# Side-chain choices in a minibinder against MutS

The target is the bacterial DNA mismatch repair protein MutS, represented by this sequence: MIENNKKNLCEKNQPKSFLEESDNPFSEPVEIEITDTIDLHGFAPKDIKSVVKTYLQEAHARGFKIVRIIHGKGIGVQREIVRKILKETDFVESFKTADEFGGGAGATIAFLKK

The starting binder has 88 residues: NGIILLPIPEKFEVIYQARNSEKHVELLASDADSLIRFLMQYLKAEKKVRKYKKKGDTKKYEKYLKKFRKYGQQVGIVVRIIQKLLND

Co-folded model of the target and the binder:
């Protein structure tokens, strides 16, 4: 079951076909799963603040108590941006570097309040 | 473990209009480019999921299912950001 939150409408399980909507290729709802992990790779650096803030709000609203934010090891610019946002977010209880199985220095684990 | 149904048509129309407006163009242009990029990756992964499910290749099916879910989440997050920018 790829997706299911409410009435379990996965009876199709087919990939999306909204590309066939010539006037508006996105005419049908797209089912999006929010998980306890977000991978920041691929987002433009200037968007990282908005992305992290938005993800934390979505994850917290869904009741996740522990989330993993994958930012990469690099020179640490994204990591510091992520950590600053975590410090500023009132529903974040604490955070730490992921263990080696969770991404190590390339990921941060955040613990969210109720 | 949550699922979001996005009424993509309405949000795509708003993104298109905002991209052609000078108001907040810099922020919206970056978000719109990300949305298009992630959506293309999402659709490519969807095609692969369908292909390997039909072939019965469980390993590749699960591999692309993970990518499909990842790119879908990225799309959803960008849409939420754009909604907030356009409603403020």
């Amino acid at each position: 079951m790829i997706e299911n939150n409410k009435k379990n409408l996965c009876e199709k399980n087919q990939p999306k076909s909204f590309l066939e909507e010539s006037d508006n290729p996105f005419s049908e709802p797209v089912e999006i799963e929010i998980t306890d992990t977000i991978d920041l790779h691929g987002f433009a650096p200037k968007d990282i603040k908005s992305v992290v803030k938005t993800y934390l709000q979505e994850a917290h609203a869904r009741g996740f108590k522990i989330v993993r934010i994958i930012h990469g090891k690099g020179i640490g610019v994204q990591r510091e941006i992520v950590r600053k946002i975590l410090k500023e977010t009132d529903f974040v209880e604490s955070f730490k570097t992921a263990d080696e199985f969770g991404g190590g220095a390339g990921a941060t684990i955040a613990f969210l309040k109720k | 473990n949550g699922i979001i149904l996005l009424p993509i048509p309405e949000k795509f129309e708003v993104i298109y209009q905002a991209r052609n407006s000078e108001k907040h163009v810099e922020l919206l242009a970056s978000d719109a480019d990300s949305l298009i990029r992630f959506l293309m990756q999402y659709l490519k992964a969807e095609k692969k999921v369908r292909k390997y499910k039909k072939k019965g290749d469980t390993k590749k099916y699960e591999k692309y299912l993970k990518k499909f879910r990842k790119y879908g989440q990225q799309v959803g997050i960008v849409v939420r950001i754009i909604q907030k920018l356009l409603n403020d």

The site on the target includes an extended stretch from P25 to D39, where hydrophobic and acidic side chains intermingle. It continues through a loop carrying G42 and F43 to a helical face running from K46 to R62. The binder meets the extended stretch with its strand and all three helices, while helices 2 and 3 also reach the loop and the helical face.

All structures and binding effects described here come from computation, and none has been measured. Each variant is made from the running best and compared with it, beginning with the starting design.

## Around the target's P25–V30 segment

The first variant is E46R, on binder helix 2, where the glutamate has no lasting contact with the target. Computed binding is essentially unchanged, and the starting design stays. In a shifted pose, binder R46 and R50 form salt bridges with target E28, and binder Y42 hydrogen-bonds to the backbone of target E31. Such polar contacts may gain little over the water they displace.

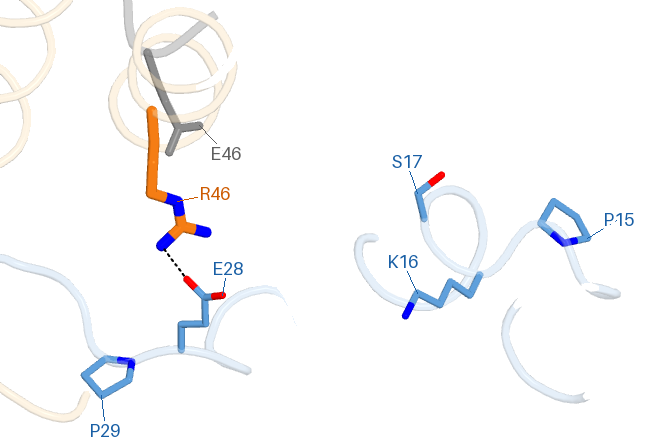
E46R near target E28 and P29, with the old side chain in gray, the new one in orange and target residues in blue. Each close-up shows one of several predicted models, with close polar atoms joined by dashes; the description keeps to bonds found in a majority of the models.

F12N replaces a helix 1 phenylalanine that does not consistently touch the target. It is predicted to impair binding severely, and no reliable pose emerges. The contacts do not explain this, though the ring may support the binder's own fold.

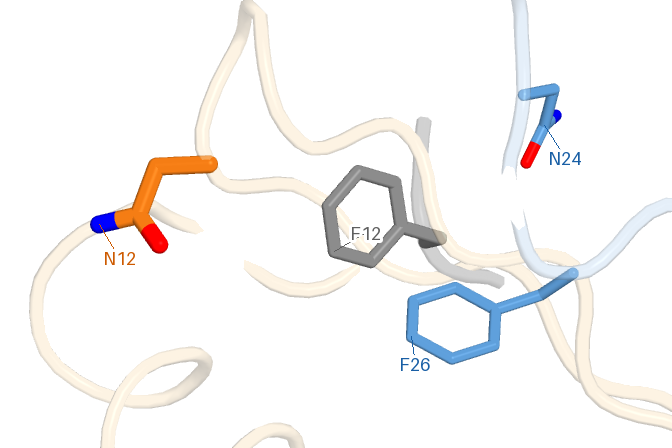
F12N laid onto the earlier design's pose, beside target N24 and F26.

L6W+E46M changes the binder's strand and helix 2, at positions without stable target contacts. Computed binding goes down. The binder cannot be placed with confidence, and neither replacement can be blamed individually.

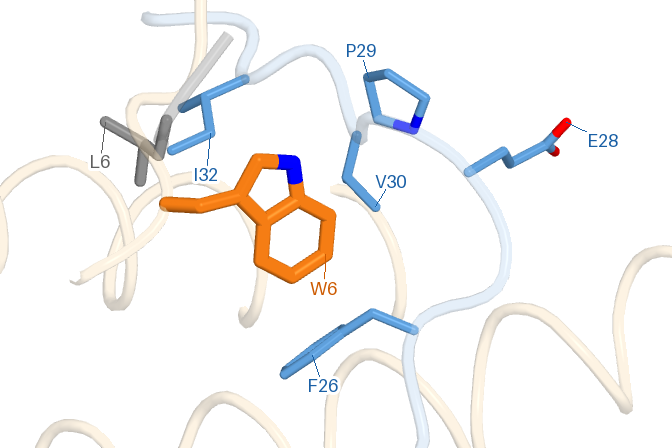
L6W with target F26, P29, V30 and I32.

## The center of the site

Q74N shortens a helix 3 glutamine that hydrogen-bonds to the backbone of target D39 and rests against target F43. The calculation favors it, and it becomes the running best. Binder N74 keeps the F43 contact but loses the hydrogen bond as the pose shifts. Perhaps the shorter amide lets the helix settle more comfortably.

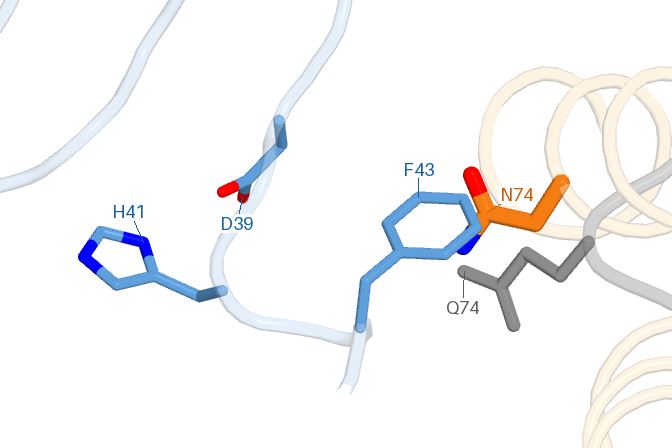
Q74N with target D39, H41 and F43.

Next door is Q73D. Binder Q73 lies against target I34 and Y55 and hydrogen-bonds to the T35 side chain and the backbone of T35 and T37. The replacement is expected to reduce affinity sharply, and the pose becomes uncertain. Aspartate is shorter, charged and unable to donate a side-chain hydrogen bond, so it probably suits this partly nonpolar pocket poorly.

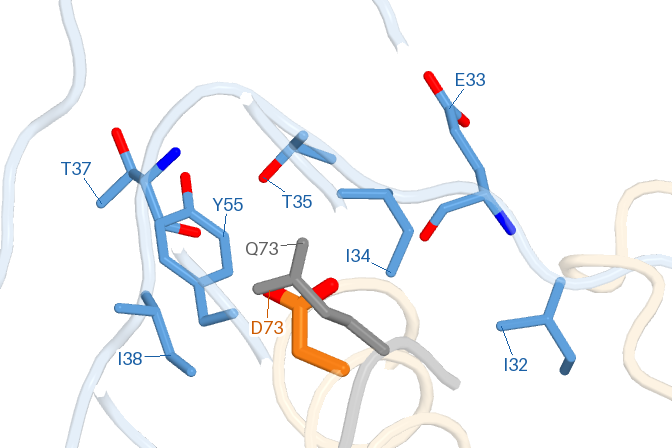
Q73D laid onto the earlier design's pose, among target I34, T35, T37 and Y55.

R37Y+I81N replaces a helix 2 arginine bonded to the backbone of target G42 and a helix 3 isoleucine touching target S50, V51 and T54. The pair is computed to be highly unfavorable and yields no dependable pose. Losing the hydrogen bond, the hydrophobic contact or both could be responsible.

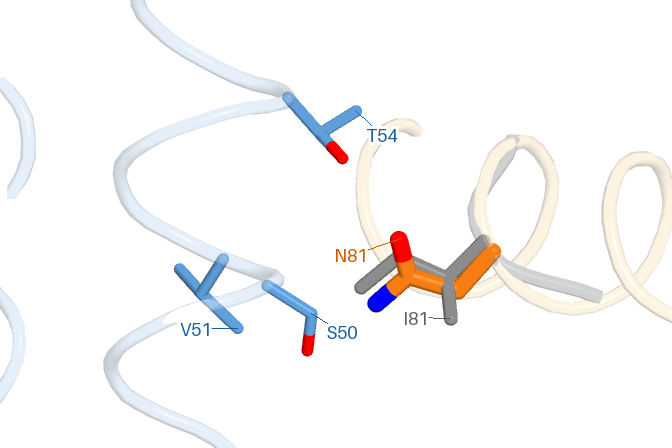
I81N laid onto the earlier design's pose, facing target S50, V51 and T54.

## Along the target's extended stretch

E46R+F68K places positive charges on helices 2 and 3, where neither old residue steadily engages the target. Computed binding goes up, and both replacements are carried forward. Binder R46 pairs with target E28 and hydrogen-bonds to the backbone of target P25, while binder K68 pairs with target E31. As the pose shifts, binder R50 also reaches E28, and binder Y42 trades its contact with target F26 for a hydrogen bond to the E31 backbone.

Matching this acidic stretch with basic side chains is the likely benefit. E46R alone was neutral, but that was before Q74N, and F68K is not tested alone, so the credit belongs to the pair.

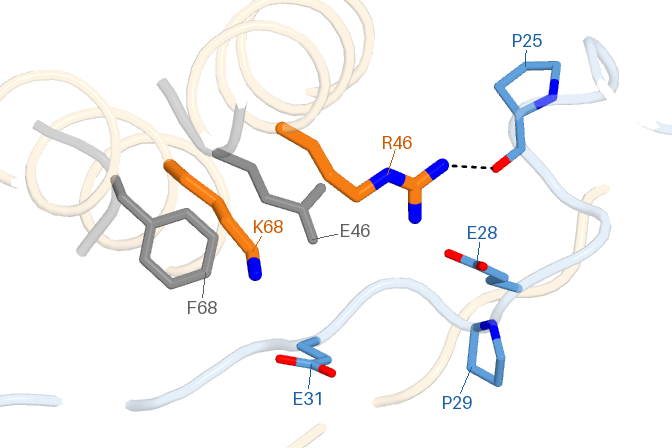
E46R+F68K with target P25, E28, P29 and E31.

G72M adds a side chain where a helix 3 glycine only grazes target E31 and I32. Predicted binding holds level, so glycine stays. The methionine lies against target V30 and I32, but the pose moves: binder I4 and L6 lose their contacts with I32, and binder Y42 swaps back from target E31 to F26. The gains and losses appear to cancel.

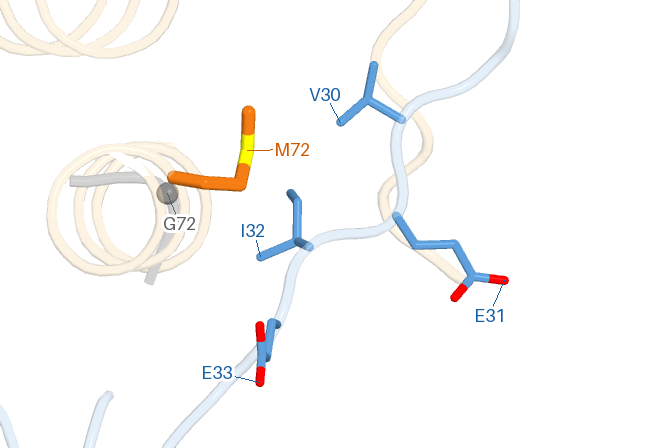
G72M beside target V30, E31, I32 and E33.

L43M exchanges a helix 2 leucine that sits against target P25 and F26. The calculation has no clear preference, and leucine is retained. Methionine touches the same residues, while binder R46 adds contacts with target E28 and P29. Either nonpolar side chain seems adequate here.

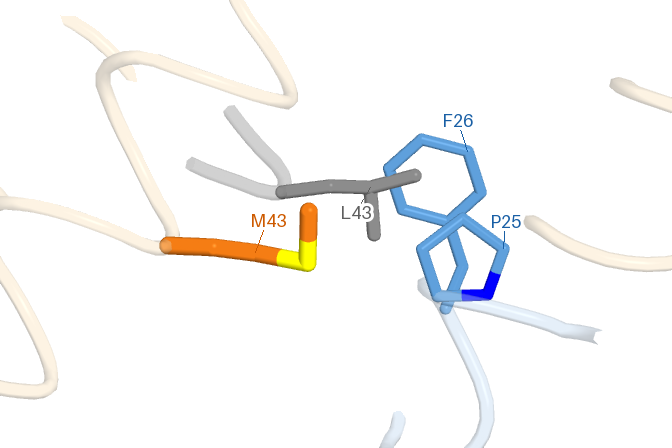
L43M with target P25 and F26.

## The pocket at target I34 and the helical face

Q73S alters the binder glutamine that, in the running best, touches target I34 and hydrogen-bonds to T35 and T37. Computed binding falls steeply. Serine bonds to the backbone of target E33 instead, and is probably too short to fill the pocket.

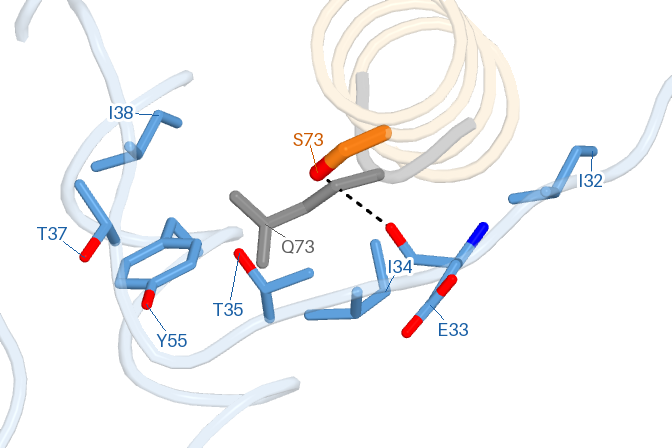
Q73S with target E33, I34, T35 and T37.

Q73W+I77Y replaces the same glutamine along with a helix 3 isoleucine that contacts target V51, T54 and Y55. This variant is strongly disfavored by the calculation. Binder W73 meets target I34, I38, V51 and Y55 and hydrogen-bonds to E58. Binder Y77 meets target F43, V51 and T54 and bonds to S50. However, the bonds to T35 and T37 disappear, the pose shifts, and binder R80 and I81 lose some packing. Together the rings may be too bulky for the helix to seat well.

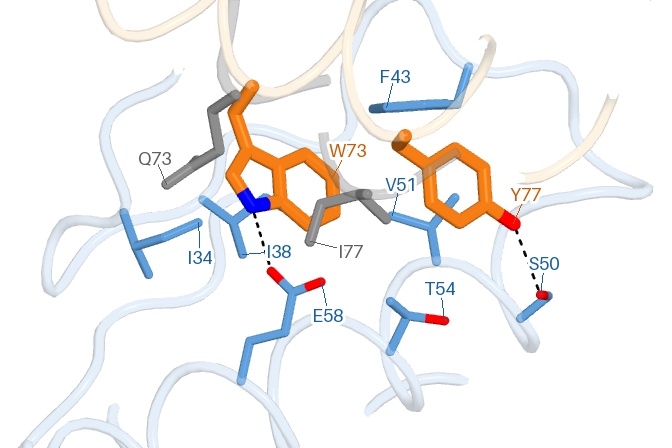
Q73W+I77Y among target I34, I38, F43, S50, V51, T54 and E58.

D31L replaces a helix 2 aspartate lying close to the like charge of target D47. It is predicted to improve binding greatly and joins the running best. Binder L31 and L27 now rest against D47, binder S30 against target K46, and binder I77 against target I34. Binder L39 and R80 give up packing with target F26 and E58, respectively. Removing the repulsion plausibly lets helix 2 sit closer, with leucine supplying contact surface.

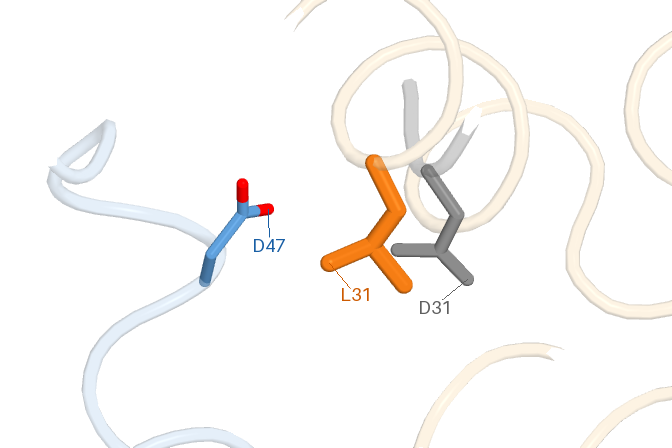
D31L beside target D47.

I77K changes the binder isoleucine now surrounded by target I34, V51, T54 and Y55. Expected affinity drops markedly, and no trustworthy pose is found. The likely cost is burying a charge in a largely hydrophobic patch.

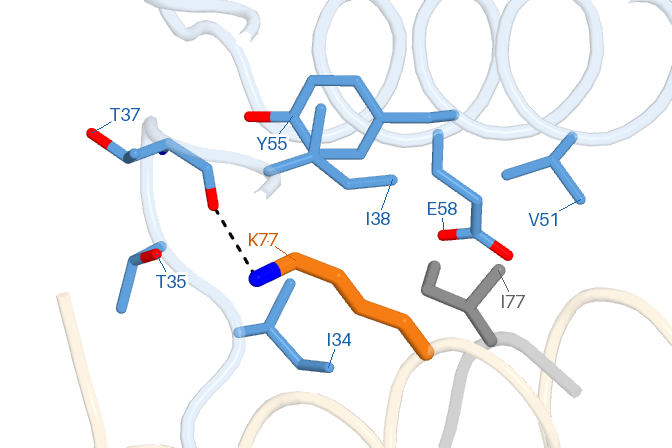
I77K with target I34, V51, Y55 and E58.

## The target's V30–I32 strand

I4E sits on the binder's strand, where the isoleucine makes a backbone-to-backbone hydrogen bond with target I32. Computed binding hardly moves, and the replacement is not kept. Glutamate preserves the bond, presumably because it does not involve the side chain.

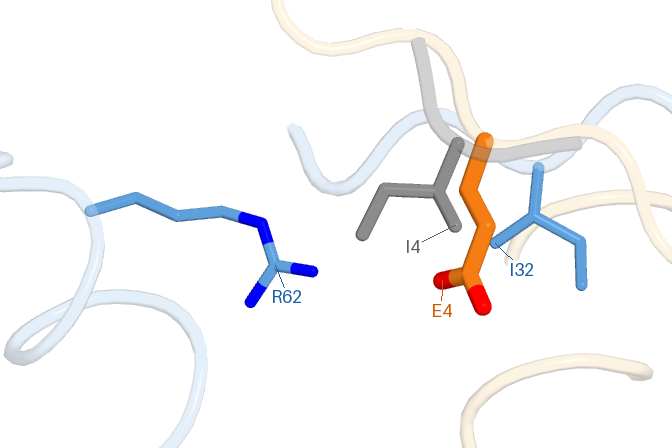
I4E with target I32 and R62.

K11I replaces a helix 1 lysine that has no regular partner on the target. It is expected to enhance affinity, and this variant becomes the running best. Binder I11 contacts target V30, and binder R46 gains a hydrogen bond to the backbone of target P29. Isoleucine probably extends the hydrophobic cover over V30.

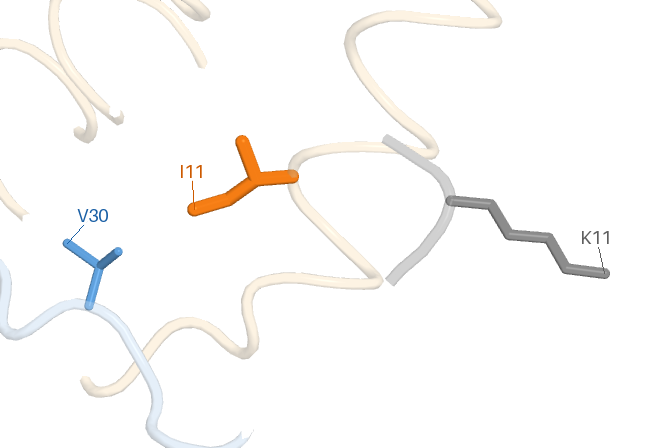
K11I near target V30, with the old binder laid onto the new pose.

## Around target T35 and D47

Q73L puts leucine in place of the binder glutamine that contacts target I34 and bonds to T35 and T37. Predicted binding is about the same, so glutamine remains. Leucine forfeits the hydrogen bonds but fits against target I34 and I38, while binder I77 loses touch with I34. Nonpolar packing by a similarly sized side chain can apparently compensate.

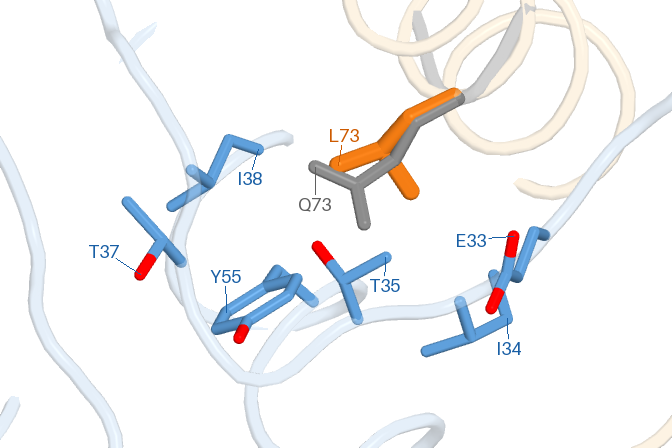
Q73L with target I34, T35, T37 and I38.

S30R lengthens a helix 2 residue that touches target K46 and hydrogen-bonds to target D47. The change is computed to be neutral and is left behind. Arginine lies along target A44, K46 and D47 and forms a salt bridge with D47, a gain that the nearby positive charge of K46 may offset.

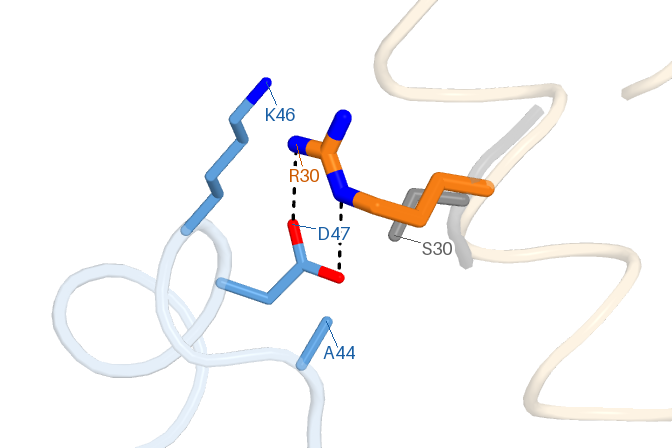
S30R with target A44, K46 and D47.

Q73Y again replaces the binder glutamine held by target I34, T35 and T37. Computed binding goes down by a wide margin. Tyrosine contacts target I34, I38 and Y55 without the hydrogen bonds, and binder I77 parts from target I34 and V51. Since leucine manages without those bonds, the ring's bulk is the likelier problem.

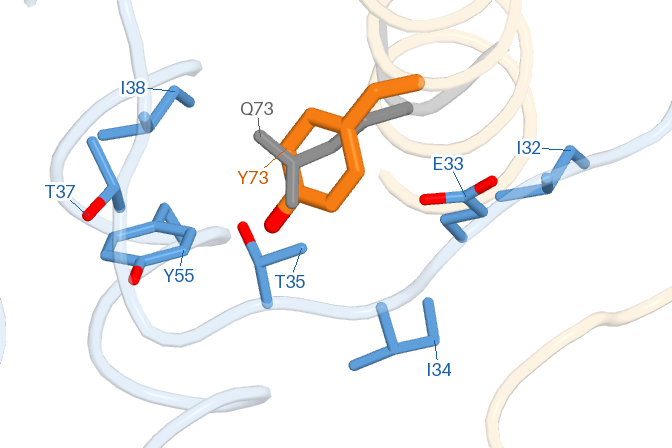
Q73Y among target I34, T35, I38 and Y55.

Q73N shortens that glutamine by one methylene while keeping the amide group it presents to target T35 and T37. The replacement is predicted to impair binding. Asparagine retains the contact with target I34 and the bond to the T37 backbone but loses T35, probably for lack of reach, and it adds no packing in return.

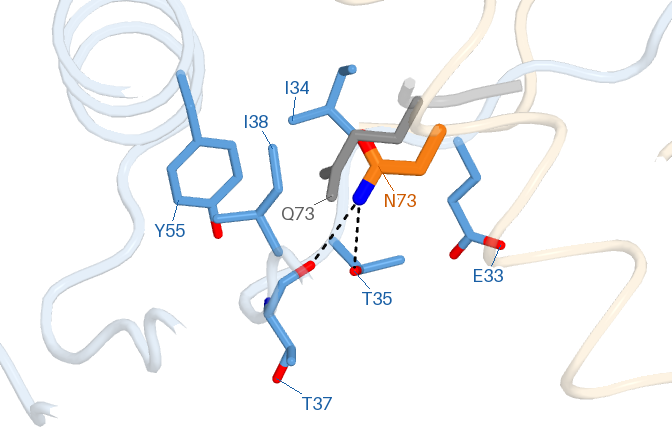
Q73N with target I34, T35 and T37.

## The whole interface

The overall best design carries K11I+D31L+E46R+F68K+Q74N. Its modelled interface is confident, and its computed binding is far above that of the start.

Its sequence is: NGIILLPIPEIFEVIYQARNSEKHVELLASLADSLIRFLMQYLKARKKVRKYKKKGDTKKYEKYLKKKRKYGQNVGIVVRIIQKLLND

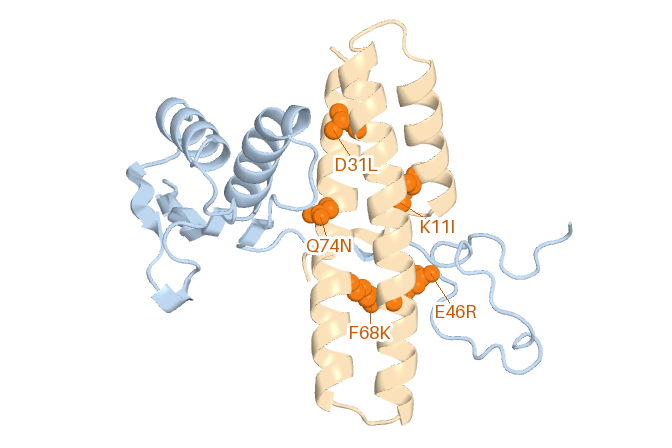
The final complex, with the target in pale blue, the binder in pale orange and side chains that differ from the start as orange spheres.

The predictions favor a binder whose helix 3 fits closely into the center of the site. Binder position 73 does best with a medium-sized, uncharged side chain: glutamine to bond with target T35 and T37, or leucine to pack against target I34 and I38. Asparagine is preferred to glutamine at binder position 74, beside target F43. Binder I77 and I81 cover the patch around target V51, and binder R37 bonds to the G42 loop, although I81 and R37 are only tested together.

Around this core, the calculation favors leucine at binder position 31 beside target D47, isoleucine at 11 against target V30, and basic residues at 46 and 68 together, facing target E28 and E31. It also favors keeping binder F12, which touches target F26 in the final model.

The predictions argue against an acid facing target D47, lysine at binder position 77, asparagine at 12, and short, acidic or bulky aromatic side chains at 73. They give little reason to add a contact if it displaces existing ones or brings like charges together.